# Mutating a minibinder against a RiboL-PSP-HEPN domain protein

The target was a RiboL-PSP-HEPN domain-containing protein from Bacteroidota, possibly a single domain of it.

Target sequence: MIDSIGITTTIDELDVLYNSNPLQATYFSKLAVLELCGWLELTMDCIVNECANSKLSLQSNKDFFEKKVVDSTFGFHYDQHFRPMLMKLIGLIKLEQIESGLITSGELSILESHLGTLNQTRRRAAHTSIVGATVTYEAPSKIRQYLNTLFPILKKFETALQII

Starting binder sequence: GKWFFGLRRLDRGYNKDYILYLYIIANVASAKDPKEVERAIERLEKRVEDKELKKLVKKLKKLVKKYGGKGNLEELKKAALKALEEYQ

Modelled complex:
């Protein structure tokens, strides 16, 4: 089962460093983004692999899913990465059932928007700053707010996969 | 593992060496004794491919040896962070 304990601890520690080291503050903001994005990839992989391992009977199918679907998916965009893994796991008919509730609540739109913003920010954070470009990075406490919004939505996907 | 979520799959189209550089800075800044600095460098060193970053890692190891034997964590951090800032 997924949890947010490790990533929460990480972001909060980076926030302490951010506030106590103003000359290096930007580094800790970039690291908070990188850590959250890496956690999102691992967590999405975890959600789909746990379902595959519990629902599939043949080890060859479990290995195929992990190696050919999960390990070959690089990123955490909803439409480009997470949704295709879900579709390959349960098919579009069942995926539509999960998505319909999240569409009605507005949570799917929030998920897509937050993941899109984090993807853009990760790309900028992964590169050396270029002189003449105005780029600001949010404090790790703001990155913690992205986590707080995203985790409950990801938990709903996990719960729905257990029932389906 | 401390601050390693973002290192998974870093070799996929990003500036891996810059990202490793950021992780080295954070592990030095957060260290509570010289052994933590040493362990962090050794863990991250395994992933370093850039020749210049390898040279920086070697310099950081020498600083740990110089200041770690004296029990001077704050002097080690100051020297290590200065070396890291000069790298870029």

All structures, and every verdict on whether a mutation strengthened, weakened or maintained binding, were computed rather than measured.

## Design 1: G6→R and Y18→L

The binder mutations G6→R and Y18→L were computed to be unfavorable, so the starting binder remained the parent sequence. Y18, in the binder's first helix, had hydrogen-bonded to target K30 and rested against H127 and T128. Leucine, with neither ring nor hydroxyl, kept only the T128 contact. In the binder's N-terminal loop, arginine at position 6 lost glycine's backbone hydrogen bond to target E35, and nearby binder residues W3 and F5 lost contacts too. Either mutation could have been responsible.

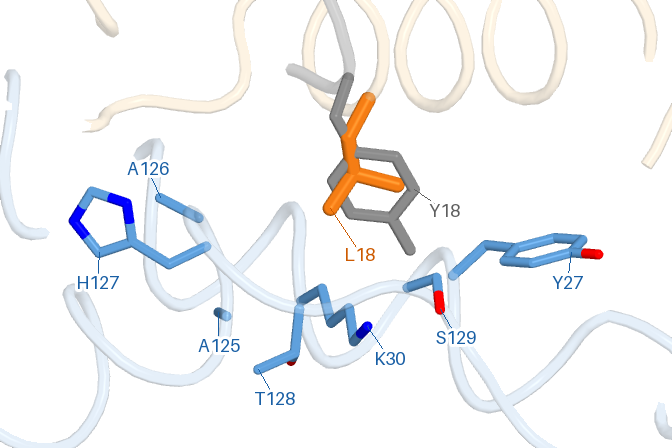
Y18→L near target K30, H127 and T128, with the old side chain in gray, the new one in orange and target residues in blue. Here and below, any dashes link polar atoms that lie close in one sampled model; the text goes by what most predictions agree on, which may be fewer bonds.

## Design 2: F5→W and N15→D

F5→W with N15→D brought a predicted gain, and this design became the parent sequence. Both positions lay in the N-terminal loop. Like phenylalanine, tryptophan covered target G6, I7, E35, G38 and W39, though it gave up L42. Glycines leave room on a helix surface, which may suit a broad, flat ring. Where N15 had only grazed the target, D15 formed a backbone-to-backbone hydrogen bond with target A126 and leaned on H127. The contributions of the two mutations could not be separated.

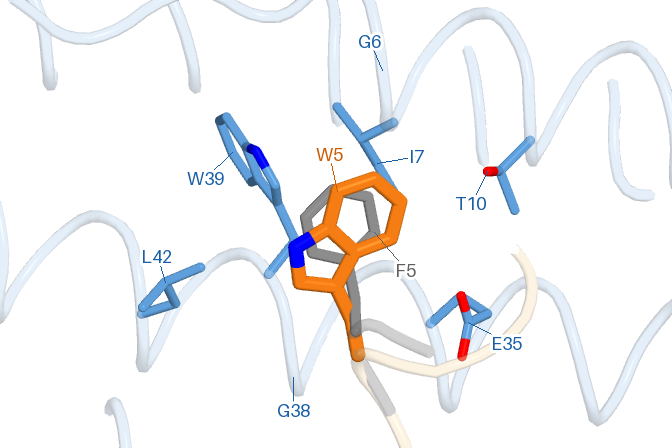
F5→W among target G6, I7, E35, G38, W39 and L42.

## Design 3: I19→V and Y23→F

With I19→V and Y23→F, both in the first helix, the modelled interface deteriorated, and neither was kept. The smaller valine still reached target L34 and A126. Phenylalanine stayed against target L31 and E35 but lacked the hydroxyl that had hydrogen-bonded to E35. Depriving a carboxylate of its partner was a plausible cost, although a looser fit at position 19 may also have mattered.

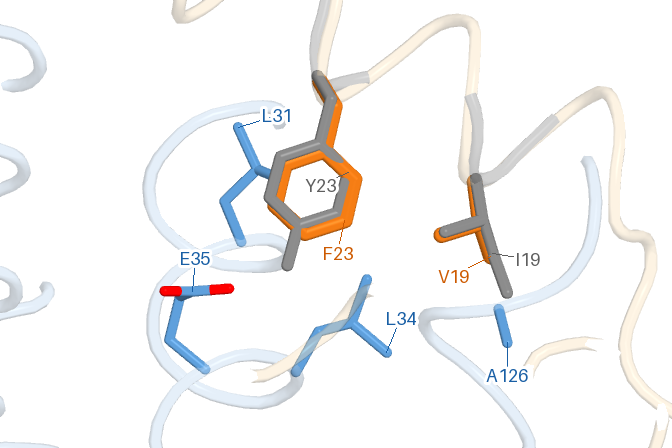
Y23→F and I19→V beside target L31, L34, E35 and A126.

## Design 4: Y18→M and Y23→F

Combining Y18→M with Y23→F produced a large predicted loss, and the parent sequence stood. Methionine settled against target A126 and I130, abandoning tyrosine's hydrogen bond to K30, while F23 again offered none to target E35. Binder R9 also lost its bond to the backbone of target T73. The size of the loss was consistent with both tyrosines contributing, though neither was tested alone.

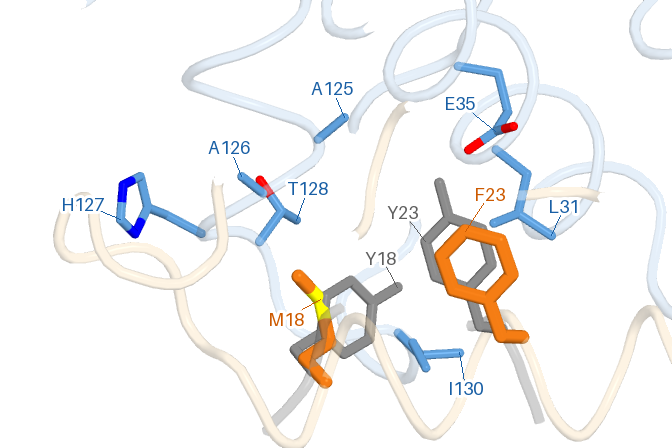
Y18→M and Y23→F with target L31, E35, A126, H127, T128 and I130.

## Design 5: W5→F and Y18→D

W5→F and Y18→D were computed to be strongly unfavorable and were discarded. Of tyrosine's partners, the short aspartate retained only target T128, and despite its charge it formed no salt bridge with K30. Phenylalanine covered much the same patch as tryptophan, but the backbone hydrogen bond to target E35 disappeared. Binder R9, G13 and Y14 also lost interactions, suggesting a disturbance along the loop.

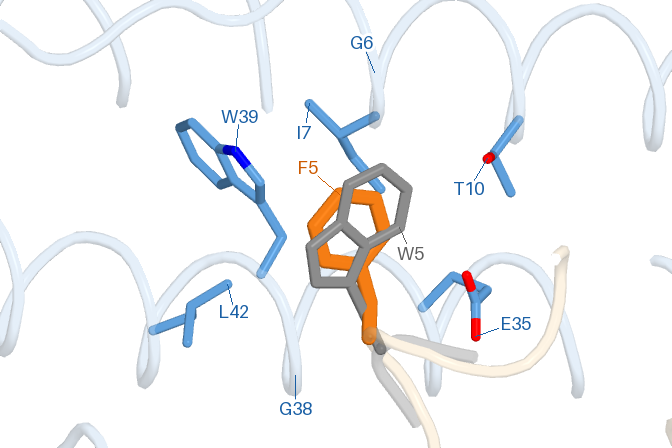
W5→F against target G6, I7, E35, G38, W39 and L42.

## Design 6: W3→P and W5→Y

W3→P and W5→Y left predicted binding essentially unchanged, so the parent sequence was retained. Tyrosine preserved the contacts of position 5 and added target L42. W3 had lain across target T10, L14 and L17, whereas proline merely brushed E35. Either that hydrophobic contact mattered less than its size suggested, or its removal was offset, perhaps by Y5 or by a new contact between binder A26 and target F28.

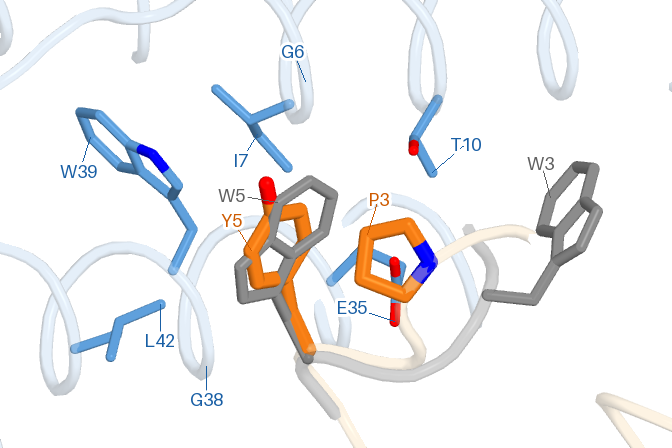
W5→Y and W3→P near target I7, T10, E35, W39 and L42.

## Design 7: W3→K and Y18→L

A predicted loss followed W3→K and Y18→L, and neither was carried forward. Lysine left the patch that W3 had covered, and L18 again held only target T128. Binder D15 gained a hydrogen bond to that threonine, while binder I19 slipped away from target A126. Since W3 had been replaced without net cost in design 6, the missing Y18 was the likelier cause.

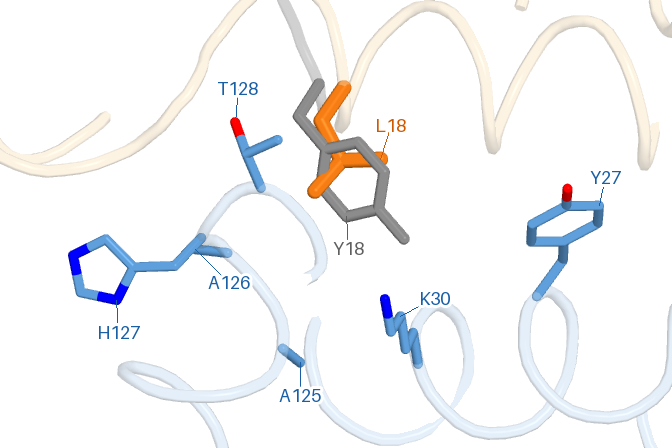
Y18→L beside target Y27, K30, H127 and T128.

## Design 8: W5→Y and R8→K

The pair W5→Y and R8→K was computed to be about neutral and was not adopted. Tyrosine occupied the same site as tryptophan and added a hydrogen bond to the backbone of target I7. Lysine, long and positively charged like arginine, maintained the loop's contact with target L42. Hydrogen bonds from binder R9 and G13 were lost, possibly cancelling any benefit. Tyrosine again appeared acceptable at position 5.

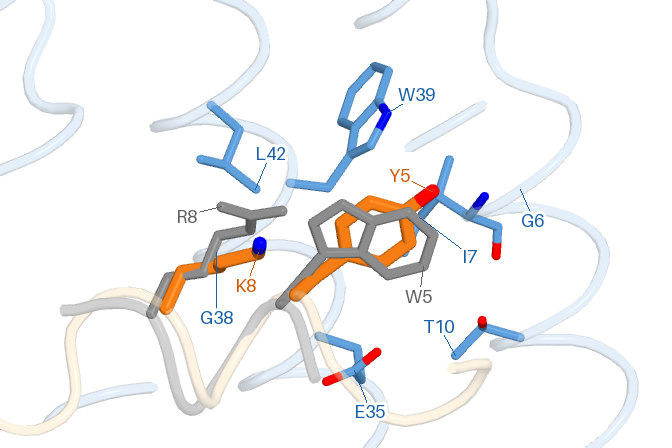
W5→Y and R8→K with target I7, E35, G38, W39 and L42.

## Design 9: I24→L and S30→A

After I24→L and S30→A, the modelled interface was about as good as before, and the parent sequence stayed in place. Both positions were in the first helix, but neither isoleucine nor leucine at 24 made lasting contact with the target. Alanine at 30 touched target L17 as serine had, suggesting that the hydroxyl added little.

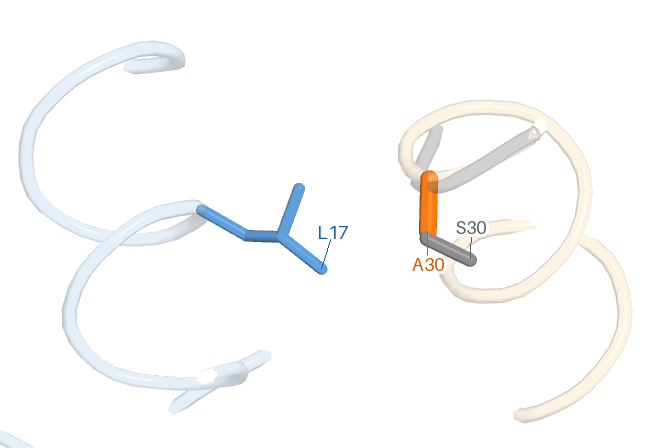
S30→A next to target L17.

## Design 10: R9→K and Y18→Q

R9→K together with Y18→Q was computed to be unfavorable, and both were dropped. In the loop, lysine preserved the salt bridge to target D45 and the hydrogen bond to the T73 backbone, and added contacts with E41 and F74. Glutamine only skimmed the target loop from A126 to S129 and made no bond to K30. Binder Q88 also parted from target Y27. The contacts pointed to position 18, where polarity alone seemed a poor substitute for tyrosine's reach and flat surface.

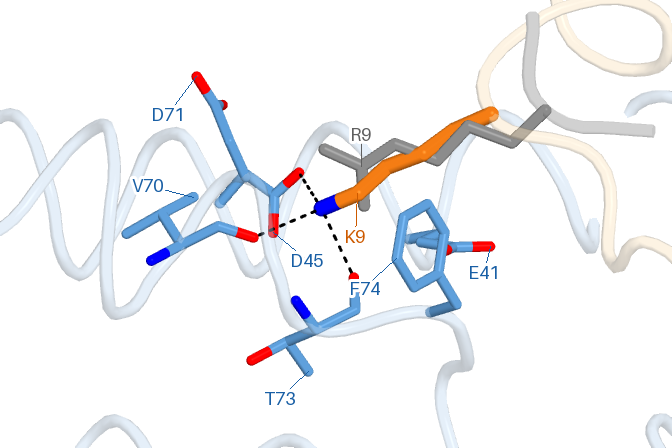
R9→K among target E41, D45, D71, T73 and F74.

## Design 11: D15→E and I19→Q

The modelled interface deteriorated with D15→E and I19→Q, leaving the parent sequence as it was. Glutamate exchanged the backbone bond with target A126 for hydrogen bonds to T128. Glutamine still touched target L34 and A126, but placing a polar amide against nonpolar side chains probably cost it favorable interactions with water. Binder R9 gained contacts, although both it and G13 lost hydrogen bonds. The new interactions apparently did not make up for what was given up.

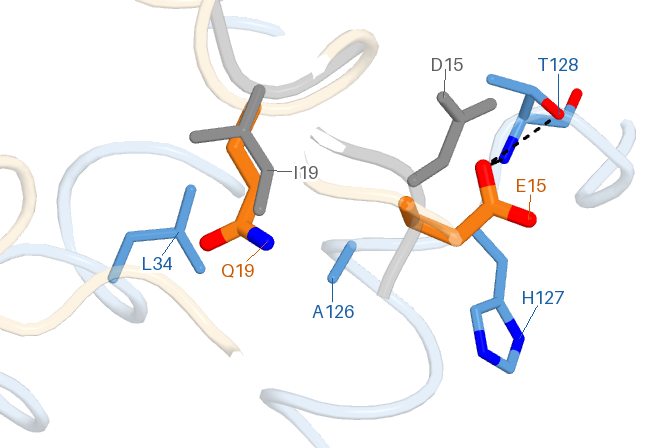
D15→E and I19→Q near target L34, A126, H127 and T128.

## Design 12: W3→R and L22→R

W3→R and L22→R led to a large predicted loss and were rejected. L22, in the first helix, had nestled among target Y27, K30 and L31. Arginine kept those neighbors and hydrogen-bonded to the backbone of target A125 and H127, but it brought a positive charge close to K30, and binder Y18 lost its bond to that lysine. R3 traded hydrophobic contacts for a salt bridge with target E13. Repulsion at position 22 seemed the more likely source of harm.

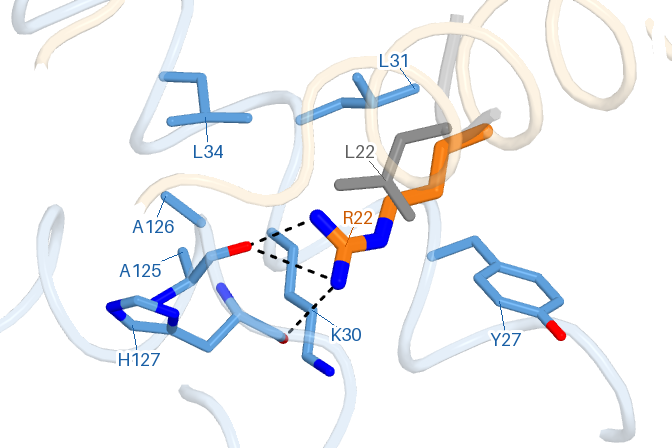
L22→R surrounded by target Y27, K30, L31, A125 and H127.

## Design 13: W5→T and S30→Y

The computed effect of W5→T with S30→Y was unfavorable, so the parent sequence was kept. Threonine preserved the backbone bond to target E35 but covered only G38, leaving target G6, I7 and W39 without the ring. Y30 moved from target L17 to a hydrogen bond with E13, and binder Q88 lost its hold on target Y27. The reduced coverage at position 5 offered the simplest explanation, without ruling out Y30.

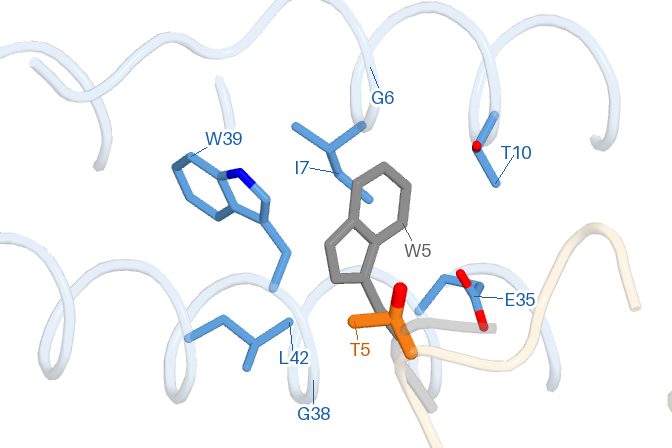
W5→T facing target G6, I7, E35, G38 and W39.

## Design 14: Y21→P and L22→M

Y21→P and L22→M gave a predicted loss and were set aside. Methionine retained leucine's contacts with target Y27, K30 and L31. Y21 had both rested on and hydrogen-bonded to target Y27, whereas proline made no persistent contact. Proline also lacks the backbone NH used in helical hydrogen bonding, so it may have destabilized the binder's first helix.

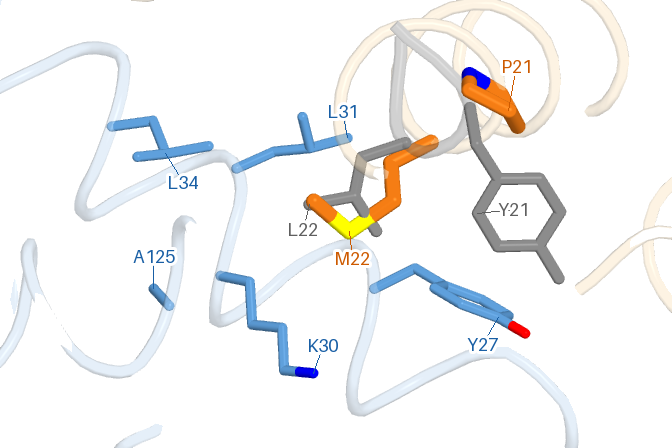
L22→M and Y21→P beside target Y27, K30 and L31.

## Design 15: D11→R and A26→M

With D11→R and A26→M the modelled interface improved, and both entered the parent sequence. A26, in the first helix, had scarcely reached the target, while the longer, flexible methionine lay against target L14 and L31. Contact with target L17 passed from binder S30 to A29. In the loop, D11 had made no stable contact, and arginine only grazed target F74. Better filling of the hydrophobic patch was the most visible explanation, though the charge reversal at position 11 may have helped.

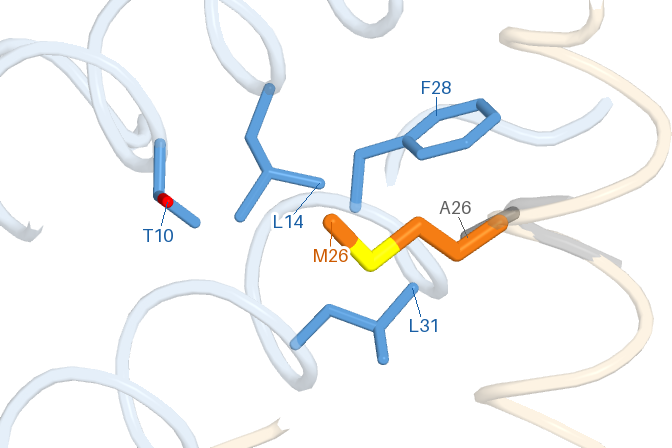
A26→M among target T10, L14, F28 and L31.

## The resulting binder

Design 15 was the best overall, a predicted gain over the starting binder, and carried F5→W, D11→R, N15→D and A26→M.

Final sequence: GKWFWGLRRLRRGYDKDYILYLYIIMNVASAKDPKEVERAIERLEKRVEDKELKKLVKKLKKLVKKYGGKGNLEELKKAALKALEEYQ

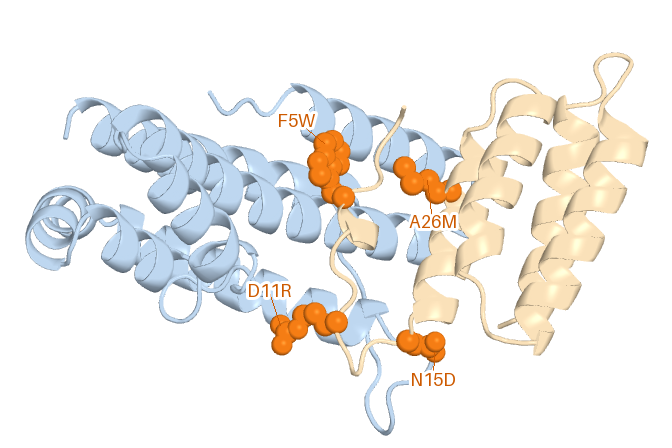
The whole final complex, with the target in pale blue, the binder in pale orange and the side chains that differ from the start as orange spheres.

## What this target wants from a binder

The binder's N-terminal loop and first helix carried most of the modelled interface. Because mutations came in pairs, preferences at single positions remained inferences.

In the loop, the predictions favored a large aromatic residue, tryptophan or tyrosine, at position 5 over target G6 and G38. The best design also had backbone hydrogen bonds from binder W5 and G6 to target E35 and from binder D15 to target A126, with a positive charge at position 9 facing target D45.

Along the helix, they favored tyrosines at 18, 21 and 23, combining ring contacts with hydrogen bonds to target K30, Y27 and E35, respectively. Every design that replaced Y18 was computed to be unfavorable. Hydrophobic side chains were preferred at 19, 22 and 26, the last long enough to reach target L14 and L31.

Binder positions 3, 8, 24 and 30 tolerated at least one substitution. The predictions argued against a small residue at 5, a polar one at 19, proline at 21, loss of the hydroxyl at 23, and a positive charge at 22 beside target K30.